Mutations in a minibinder against an alanine acetyl transferase

The starting design was a 94-residue minibinder, modelled with its second and third helices against an alanine acetyl transferase from Loigolactobacillus.

Target sequence: MQTQAFARVLLPHYELRFLNTVPAKGVYALRHDTTIAAATGRSTDYDLTATMQYISRMLTGTQRGNYLMWGIMDRQTDEFYGLIQLWHFQKQTAEVGYEILSQWQRHGIMQEVLPQVAQLAFEQLDIKRLYAVTGEANLPSRRLLEKVGFQLDSNYHEKLYTFQQTELALVRYQLDAKK

Starting binder sequence: MKLSDEQKTAVGRRLQKAFLDFFAETPIPDVQLVRYVKDWLRKLIDSPDEVPSDEIADEVKYMIDALAKEVPPSPELADLAREGRRIVDEALGN

Backbone model:
Amino acid sequence: MQTQAFARVLLPHYELRFLNTVPAKGVYALRHDTTIAAATGRSTDYDLTATMQYISRMLTGTQRGNYLMWGIMDRQTDEFYGLIQLWHFQKQTAEVGYEILSQWQRHGIMQEVLPQVAQLAFEQLDIKRLYAVTGEANLPSRRLLEKVGFQLDSNYHEKLYTFQQTELALVRYQLDAKK
Amino acid sequence: MKLSDEQKTAVGRRLQKAFLDFFAETPIPDVQLVRYVKDWLRKLIDSPDEVPSDEIADEVKYMIDALAKEVPPSPELADLAREGRRIVDEALGN
């Protein structure tokens, strides 16, 4: 698969771009946000240098075919809204992950973007099933997933322990290609 | 060096043990990174035909370098880095 063919994806109101063409300070604002990091189960980027290393790692992973990692940009204003990725490609399945800057949450961005990325996965990447994994307590993400048609995978049972040694129960949602 | 699917699966199992032993002893703040490592190792074990042989060494280094940014230097991290390199070098004939 030539991942460069997906370096820019045009949507009705947004454009998805690989991270070499996304403002690094926007990515930093997202990754430095402690509330977002806690909700998605990751550490924060301490400074811009850490974010530049993250960007480099994601670009390398995308070139190697392990990721498709995009910044979500406003198509008219070029404002950075967040990140969306496809990863864990295996046997016609993949996983989607996303984060939106706090001030842009609940503005309908992912309600447009997520179905379009799923359609791209099904139609252009030969994916038959798309997974999304989030914390059991992350009700906004779960409501979004359900609203756009993902269904809970009741057979999935995973837990992670955070750095503070608290349990993070995970749920997995899935969306199948129509046919 | 090109590995067979059986050789990749064997390498994956050895790497999985090394990484899981490390996770058992070392809490990692970034749970998404832990998921990434586990999922990539599962892919190498379960779908070796989807993992090019020439990417294995670089991917192991990538994962160890990422983990090294999450925790302070430790004997456990040093052991993981050494064991990961040894497993890959032995498989590739280096």

Binder helix 2 lay across the target's strand residues Trp87, Glu95, Val133 and Leu160 and reached the loops around Gly41 and His88. The binder loops flanking this helix met target Phe163 at one end and Gln90 at the other, while helix 3 faced target Arg57, Arg64 and Asn66. All structures here, and every gain, loss or neutral effect, were computed rather than measured. Each step made one mutation in the parent sequence, the best binder up to that point.

The first step was Asp46→Phe in helix 2, where the aspartate grazed target Gln90. The calculation strongly disfavored it. No reliable binding pose emerged, so one can only infer that a bulky, nonpolar ring was ill suited to this polar edge of the interface.

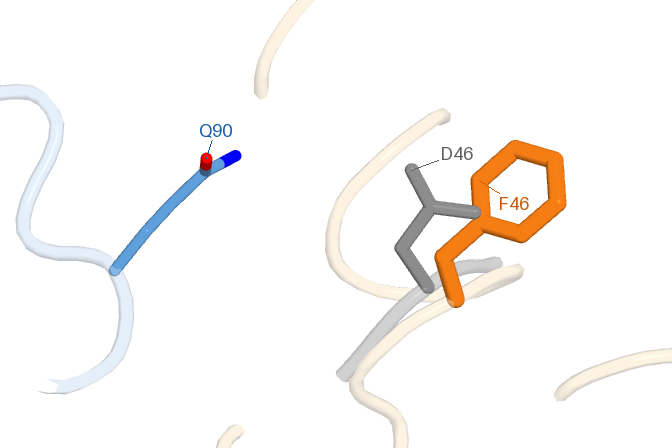
Binder Asp46→Phe beside target Gln90, with the old side chain in gray, the new one in orange and the target in blue. Each close-up shows one of several predicted models, with close polar atoms joined by dashes; the discussion ignores those that don't recur across predictions.

Val31→His replaced a helix 2 residue that rested against target Gly41 and Leu160. The variant was predicted to bind much more weakly and could not be placed on the target with confidence. The larger imidazole ring may not have fitted so close to the target's backbone.

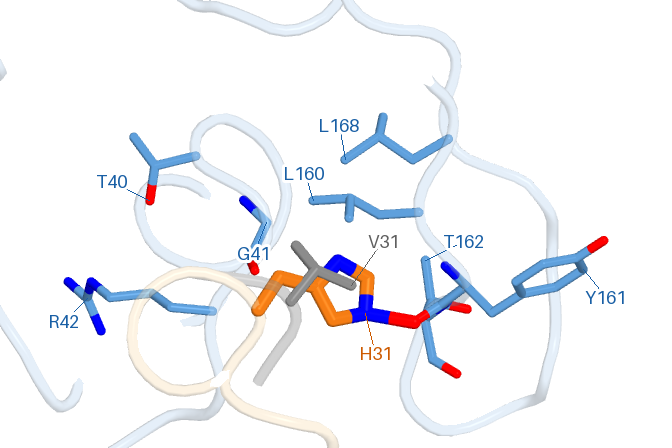
Binder Val31→His among target Gly41, Leu160 and Leu168.

In the loop before helix 2, Asp30 lightly touched target Arg42 and Ser43. Asp30→Thr was computed to be highly unfavorable, and its pose was uncertain. Losing a negative charge near the arginine may have mattered, but such light contacts did not explain so large an effect.

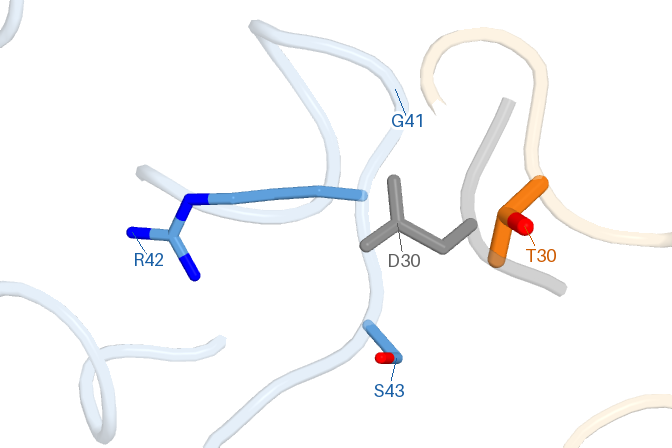
Binder Asp30→Thr next to target Gly41, Arg42 and Ser43.

Arg35→Glu reversed the charge of a helix 2 residue that formed a salt bridge with target Glu95 and lay against Trp87, Val133 and Leu160. It was predicted to be severely damaging. There was no dependable pose to inspect, though an acid facing Glu95 would be expected to turn attraction into repulsion.

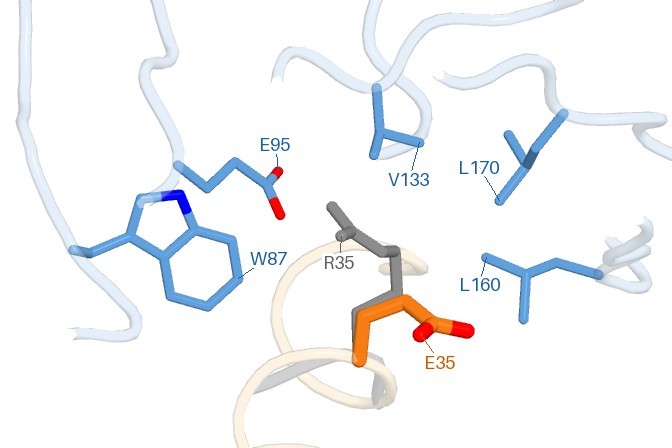
Binder Arg35→Glu, laid onto the parent's pose, with target Trp87, Glu95, Val133 and Leu160.

Val31→Thr kept the branched shape of the side chain beside target Gly41 and Leu160, exchanging a methyl for a hydroxyl. This was strongly disfavored by the calculation, and the starting design remained the parent sequence. The variant had no trustworthy pose, leaving the cost of so small a change unexplained.

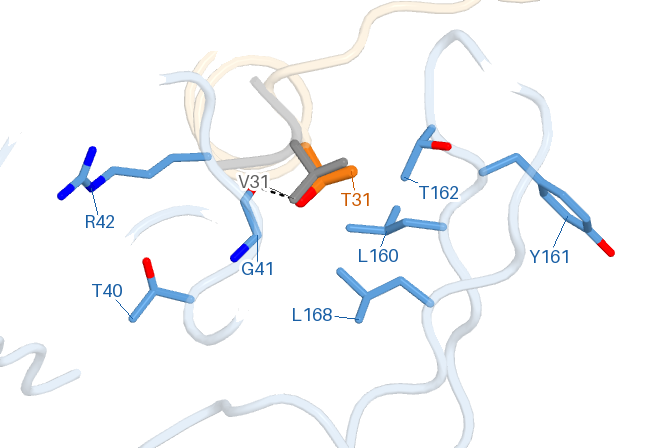
Binder Val31→Thr among target Gly41, Leu160 and Leu168.

On helix 3, Tyr62→Asp removed a ring that leaned on target Arg57. The mutation was computed to be favorable and entered the parent sequence. Asp62 formed a salt bridge with target Arg64, suggesting that an acid suited this arginine-bearing helix better than a ring did. Elsewhere, binder Lys69 gained a hydrogen bond to target Gln53, and binder Asp39 no longer sat near the like charge of target Glu95. Binder Lys43 and Ser47, however, lost their hydrogen bonds to the target.

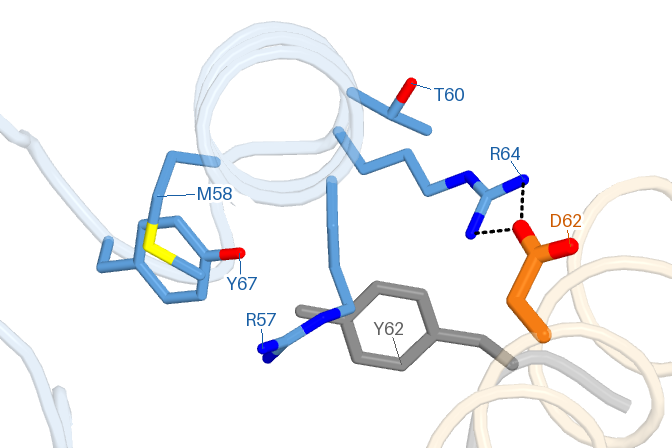
Binder Tyr62→Asp facing target Arg57, Thr60 and Arg64.

Asp46→Glu added one methylene to the acid at the fringe of target Gln90. The variant was predicted to bind much more tightly and became the parent sequence. Glu46 itself still only brushed Gln90, but hydrogen bonds returned from binder Lys43 to the target's Phe89 backbone and from binder Ser47 to Gln90. Binder Gln32 came against target Trp87 as Arg35 left it, and binder Ala66 lost contact with target Arg57. The longer acid may have helped this end of helix 2 settle, although its own contacts did not account for the gain.

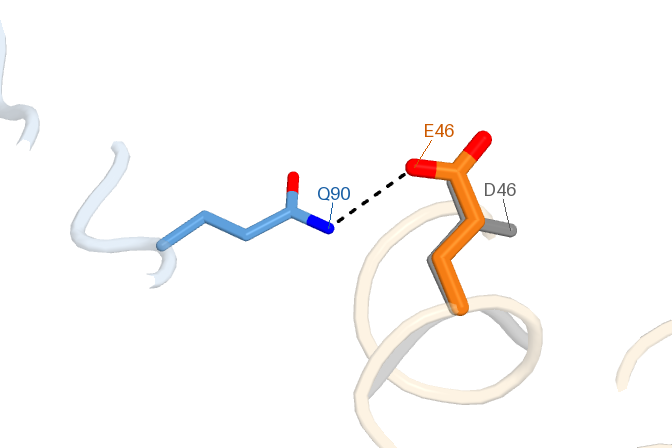
Binder Asp46→Glu beside target Gln90.

Next came Asp39→Phe in the middle of helix 2, where the aspartate touched and hydrogen-bonded to target His88. The calculation favored it, and it was carried forward with Asp62 and Glu46. Phe39 lay against both His88 and Phe89 of the target, while binder Gln32 lost its contact with target Trp87 and a backbone hydrogen bond to Gly41. A flat ring probably matched this aromatic stretch of loop better than a short carboxylate.

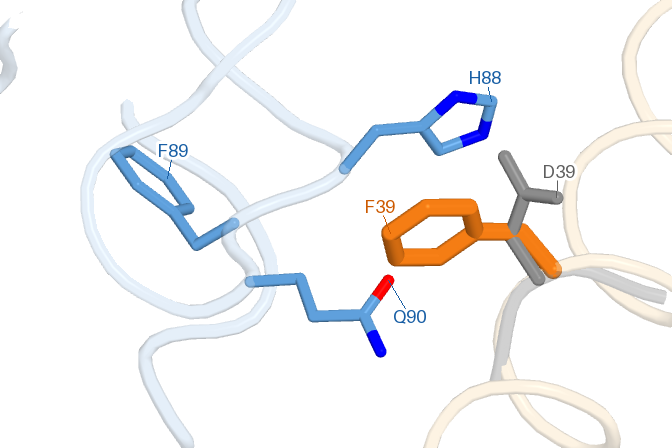
Binder Asp39→Phe with target His88, Phe89 and Gln90.

Pro29→Arg altered the loop residue that sat against target Phe163. It was predicted to be tolerated, without a clear gain, and was not kept. Arg29 only skimmed target Gly41, but binder Pro27 took over the Phe163 contact and Gln32 met target Trp87, which may have compensated.

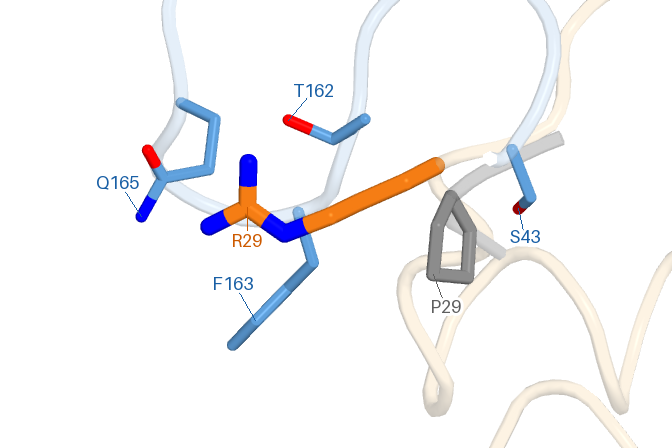
Binder Pro29→Arg near target Ser43 and Phe163.

Arg35→Ile removed the charge that paired with target Glu95 and shortened a side chain now lying along His88, Val133 and Leu160. Much weaker binding was predicted. Ile35 touched target Trp87 and Leu160 but could not replace the salt bridge, the likely cause of the drop. Nearby, binder Val31 and Gln32 lost hydrogen bonds to the target backbone, and new salt bridges from binder Asp30 to target Arg31 and Arg57 were evidently not enough to compensate.

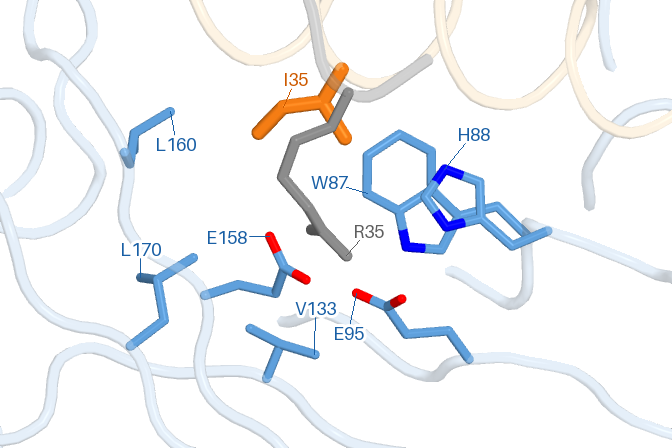
Binder Arg35→Ile with target Trp87, Glu95, Val133 and Leu160.

Tyr36, on helix 2, hydrogen-bonded to target Asn66 and nestled among Asn66, Tyr67 and Trp87. Tyr36→Ile was computed to be very unfavorable. Ile36 retained only the Trp87 contact, apparently lacking both the reach and the hydroxyl needed to span from that strand to the Asn66 loop.

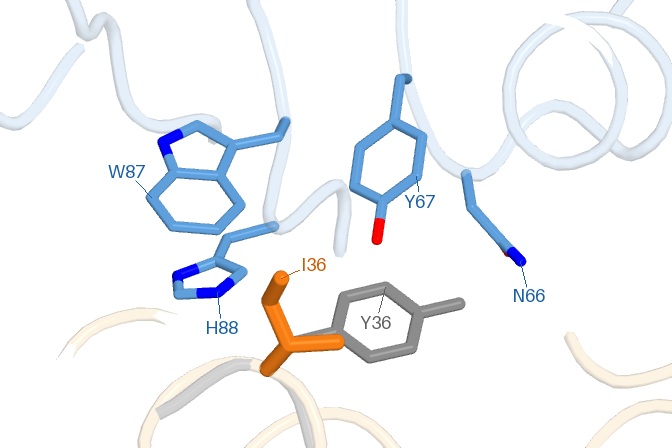
Binder Tyr36→Ile among target Asn66, Tyr67 and Trp87.

Phe39→Leu put an aliphatic side chain in place of the ring beside target His88 and Phe89. The calculation disfavored this by a wide margin. Leu39 touched target Trp87 and His88 but not Phe89, and binder Arg35, Tyr36 and Lys69 lost packing against target His88, Asn66 and Gln53, respectively. Hydrophobicity alone therefore seemed insufficient here.

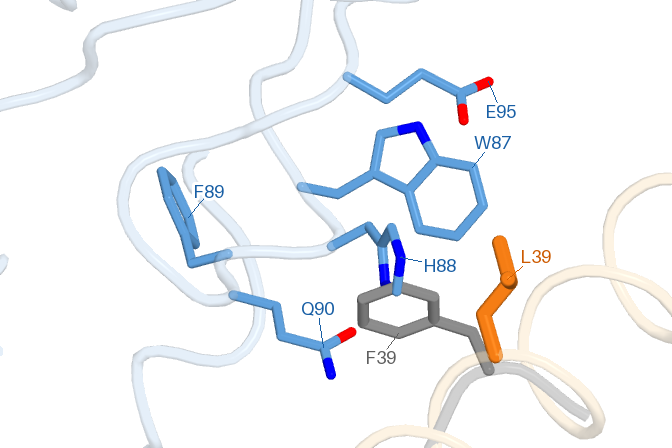
Binder Phe39→Leu with target Trp87, His88 and Phe89.

Phe39→His offered a smaller, polar ring to the same target residues, His88 and Phe89. Its computed effect was about neutral, and the parent sequence kept phenylalanine. His39 stayed against His88 and hydrogen-bonded to its backbone, perhaps offsetting the lost Phe89 contact. Taken with aspartate and leucine, this suggested a preference for a flat aromatic ring.

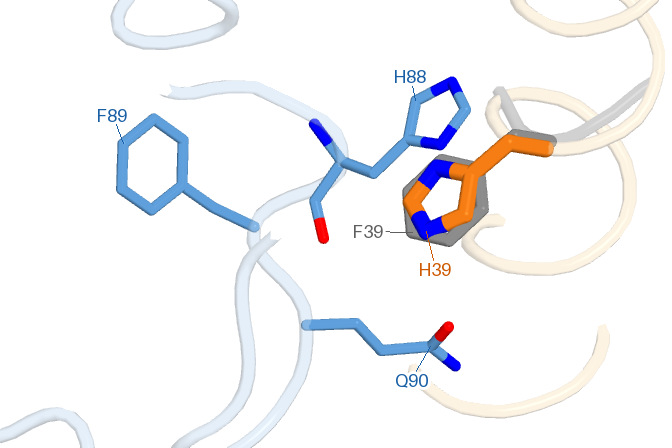
Binder Phe39→His with target His88, Phe89 and Gln90.

Gln32→Thr shortened a helix 2 side chain that hydrogen-bonded to the backbone of target Thr40. Predicted binding was essentially unchanged, so glutamine stayed. Thr32 gave up that bond and rested on target Trp87, apparently an even trade.

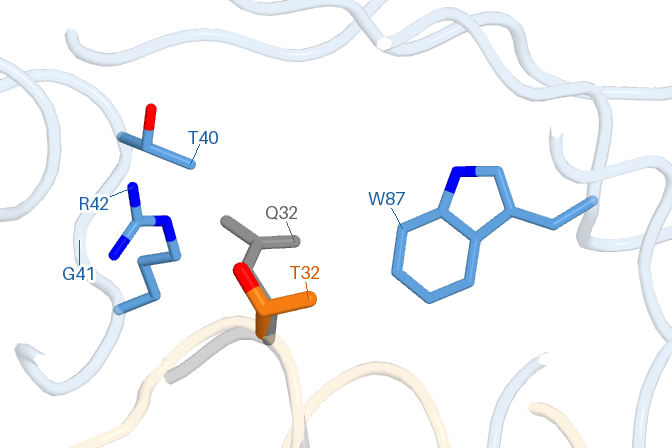
Binder Gln32→Thr near target Thr40, Gly41 and Trp87.

Val31→Ser trimmed a residue that now contacted target Gly41, Leu160 and Leu168 and shared a backbone hydrogen bond with Gly41. The mutation was predicted to be tolerated but offered no advantage and was not adopted. Ser31 kept the backbone bond and added one from its hydroxyl to the Gly41 backbone, which may have repaid the lost packing. Threonine had been tried in a different parent sequence, so the contrast could reflect either serine's smaller size or the intervening mutations.

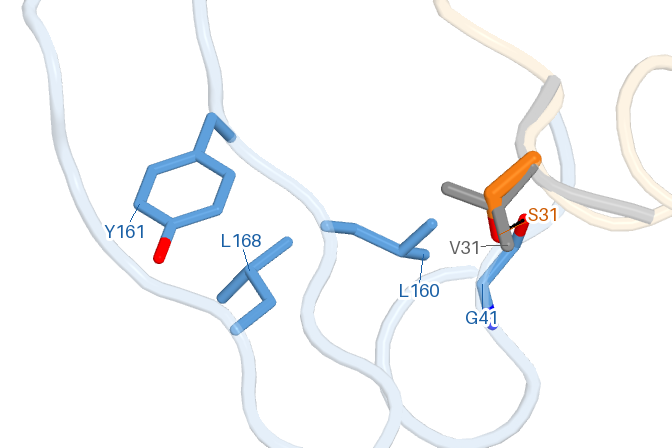
Binder Val31→Ser among target Gly41, Leu160 and Leu168.

On helix 3, Glu59→Asn replaced an acid that formed a salt bridge with target Arg64 and a hydrogen bond with Asn66. It was computed to be unfavorable. Asn59 preserved the hydrogen bond but not the salt bridge, pointing to charge as the useful feature. Binder Tyr36 also lost its packing against Asn66.

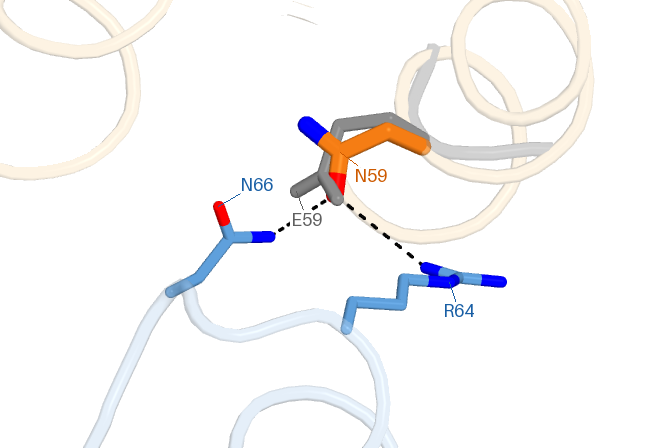
Binder Glu59→Asn facing target Arg64 and Asn66.

Arg35→Val placed a short, branched side chain where arginine reached target Glu95, His88, Val133 and Leu160. This was predicted to be highly damaging. Val35 made only glancing contact with His88 and Leu160. Like glutamate and isoleucine, it lacked the combination of length and positive charge that this site appeared to require.

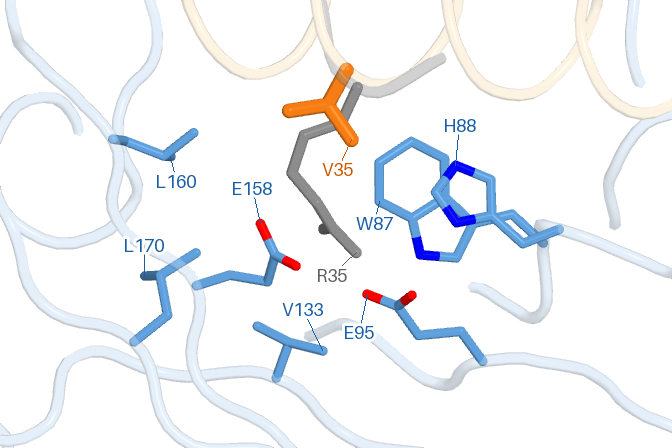
Binder Arg35→Val with target His88, Glu95, Val133 and Leu160.

Pro29→Ile exchanged the loop proline on target Phe163 for a branched hydrophobic residue. The calculation neither favored nor disfavored it, and proline was retained. Ile29 left Phe163 and scarcely reached target Gly41. Binder Gln32 regained its backbone hydrogen bond with Gly41 and its contact with Trp87, possibly balancing the loss.

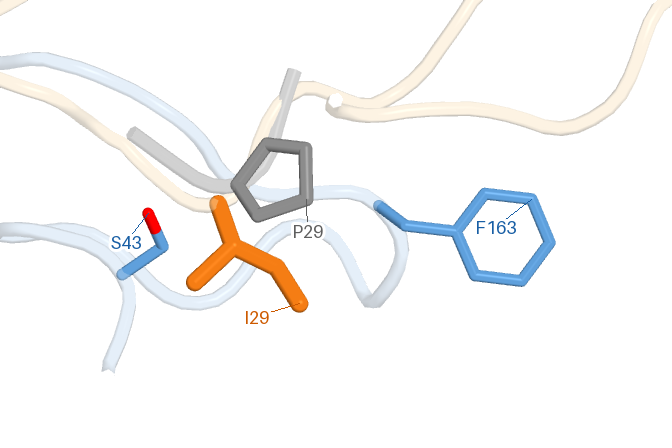
Binder Pro29→Ile near target Ser43 and Phe163.

The best design overall carried Tyr62→Asp, Asp46→Glu and Asp39→Phe. It was predicted to bind much more tightly than the starting design, and its interface was modelled with confidence.

Final binder sequence: MKLSDEQKTAVGRRLQKAFLDFFAETPIPDVQLVRYVKFWLRKLIESPDEVPSDEIADEVKDMIDALAKEVPPSPELADLAREGRRIVDEALGN

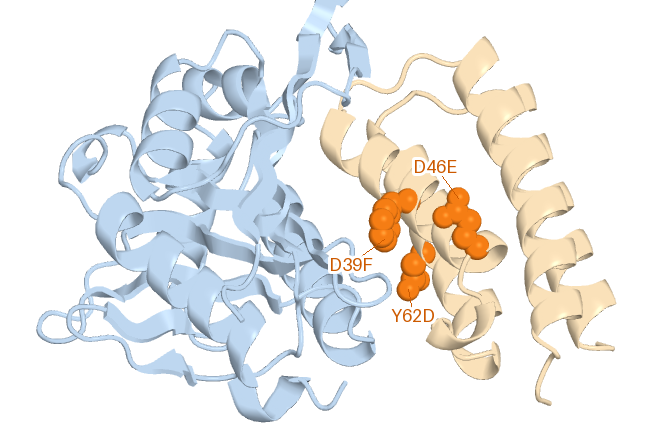
The whole final complex, with the target in pale blue, the binder in pale orange and the side chains that differ from the start as orange spheres.

Against this target, the predictions favored a binder anchored through helix 2. Position 35 called for arginine, long enough to lie across the target's strands and pair with Glu95. Position 36 favored tyrosine, spanning target Trp87 and the Asn66 loop, and position 39 an aromatic ring, phenylalanine or histidine, against target His88. Glutamate was preferred at position 46, where it hydrogen-bonded to target Gln90 in the final model. On helix 3, the predictions favored acids at positions 59 and 62, both paired with target Arg64.

Binder positions 29 and 32 accepted the replacements tried. Position 30 did better with aspartate than threonine, and position 31 did best with valine or, in the later parent sequence, serine, whereas histidine and threonine were strongly disfavored in the starting design. The predictions also argued against an acidic or branched aliphatic residue at 35, isoleucine at 36, leucine at 39, phenylalanine at 46 and loss of the negative charge at 59.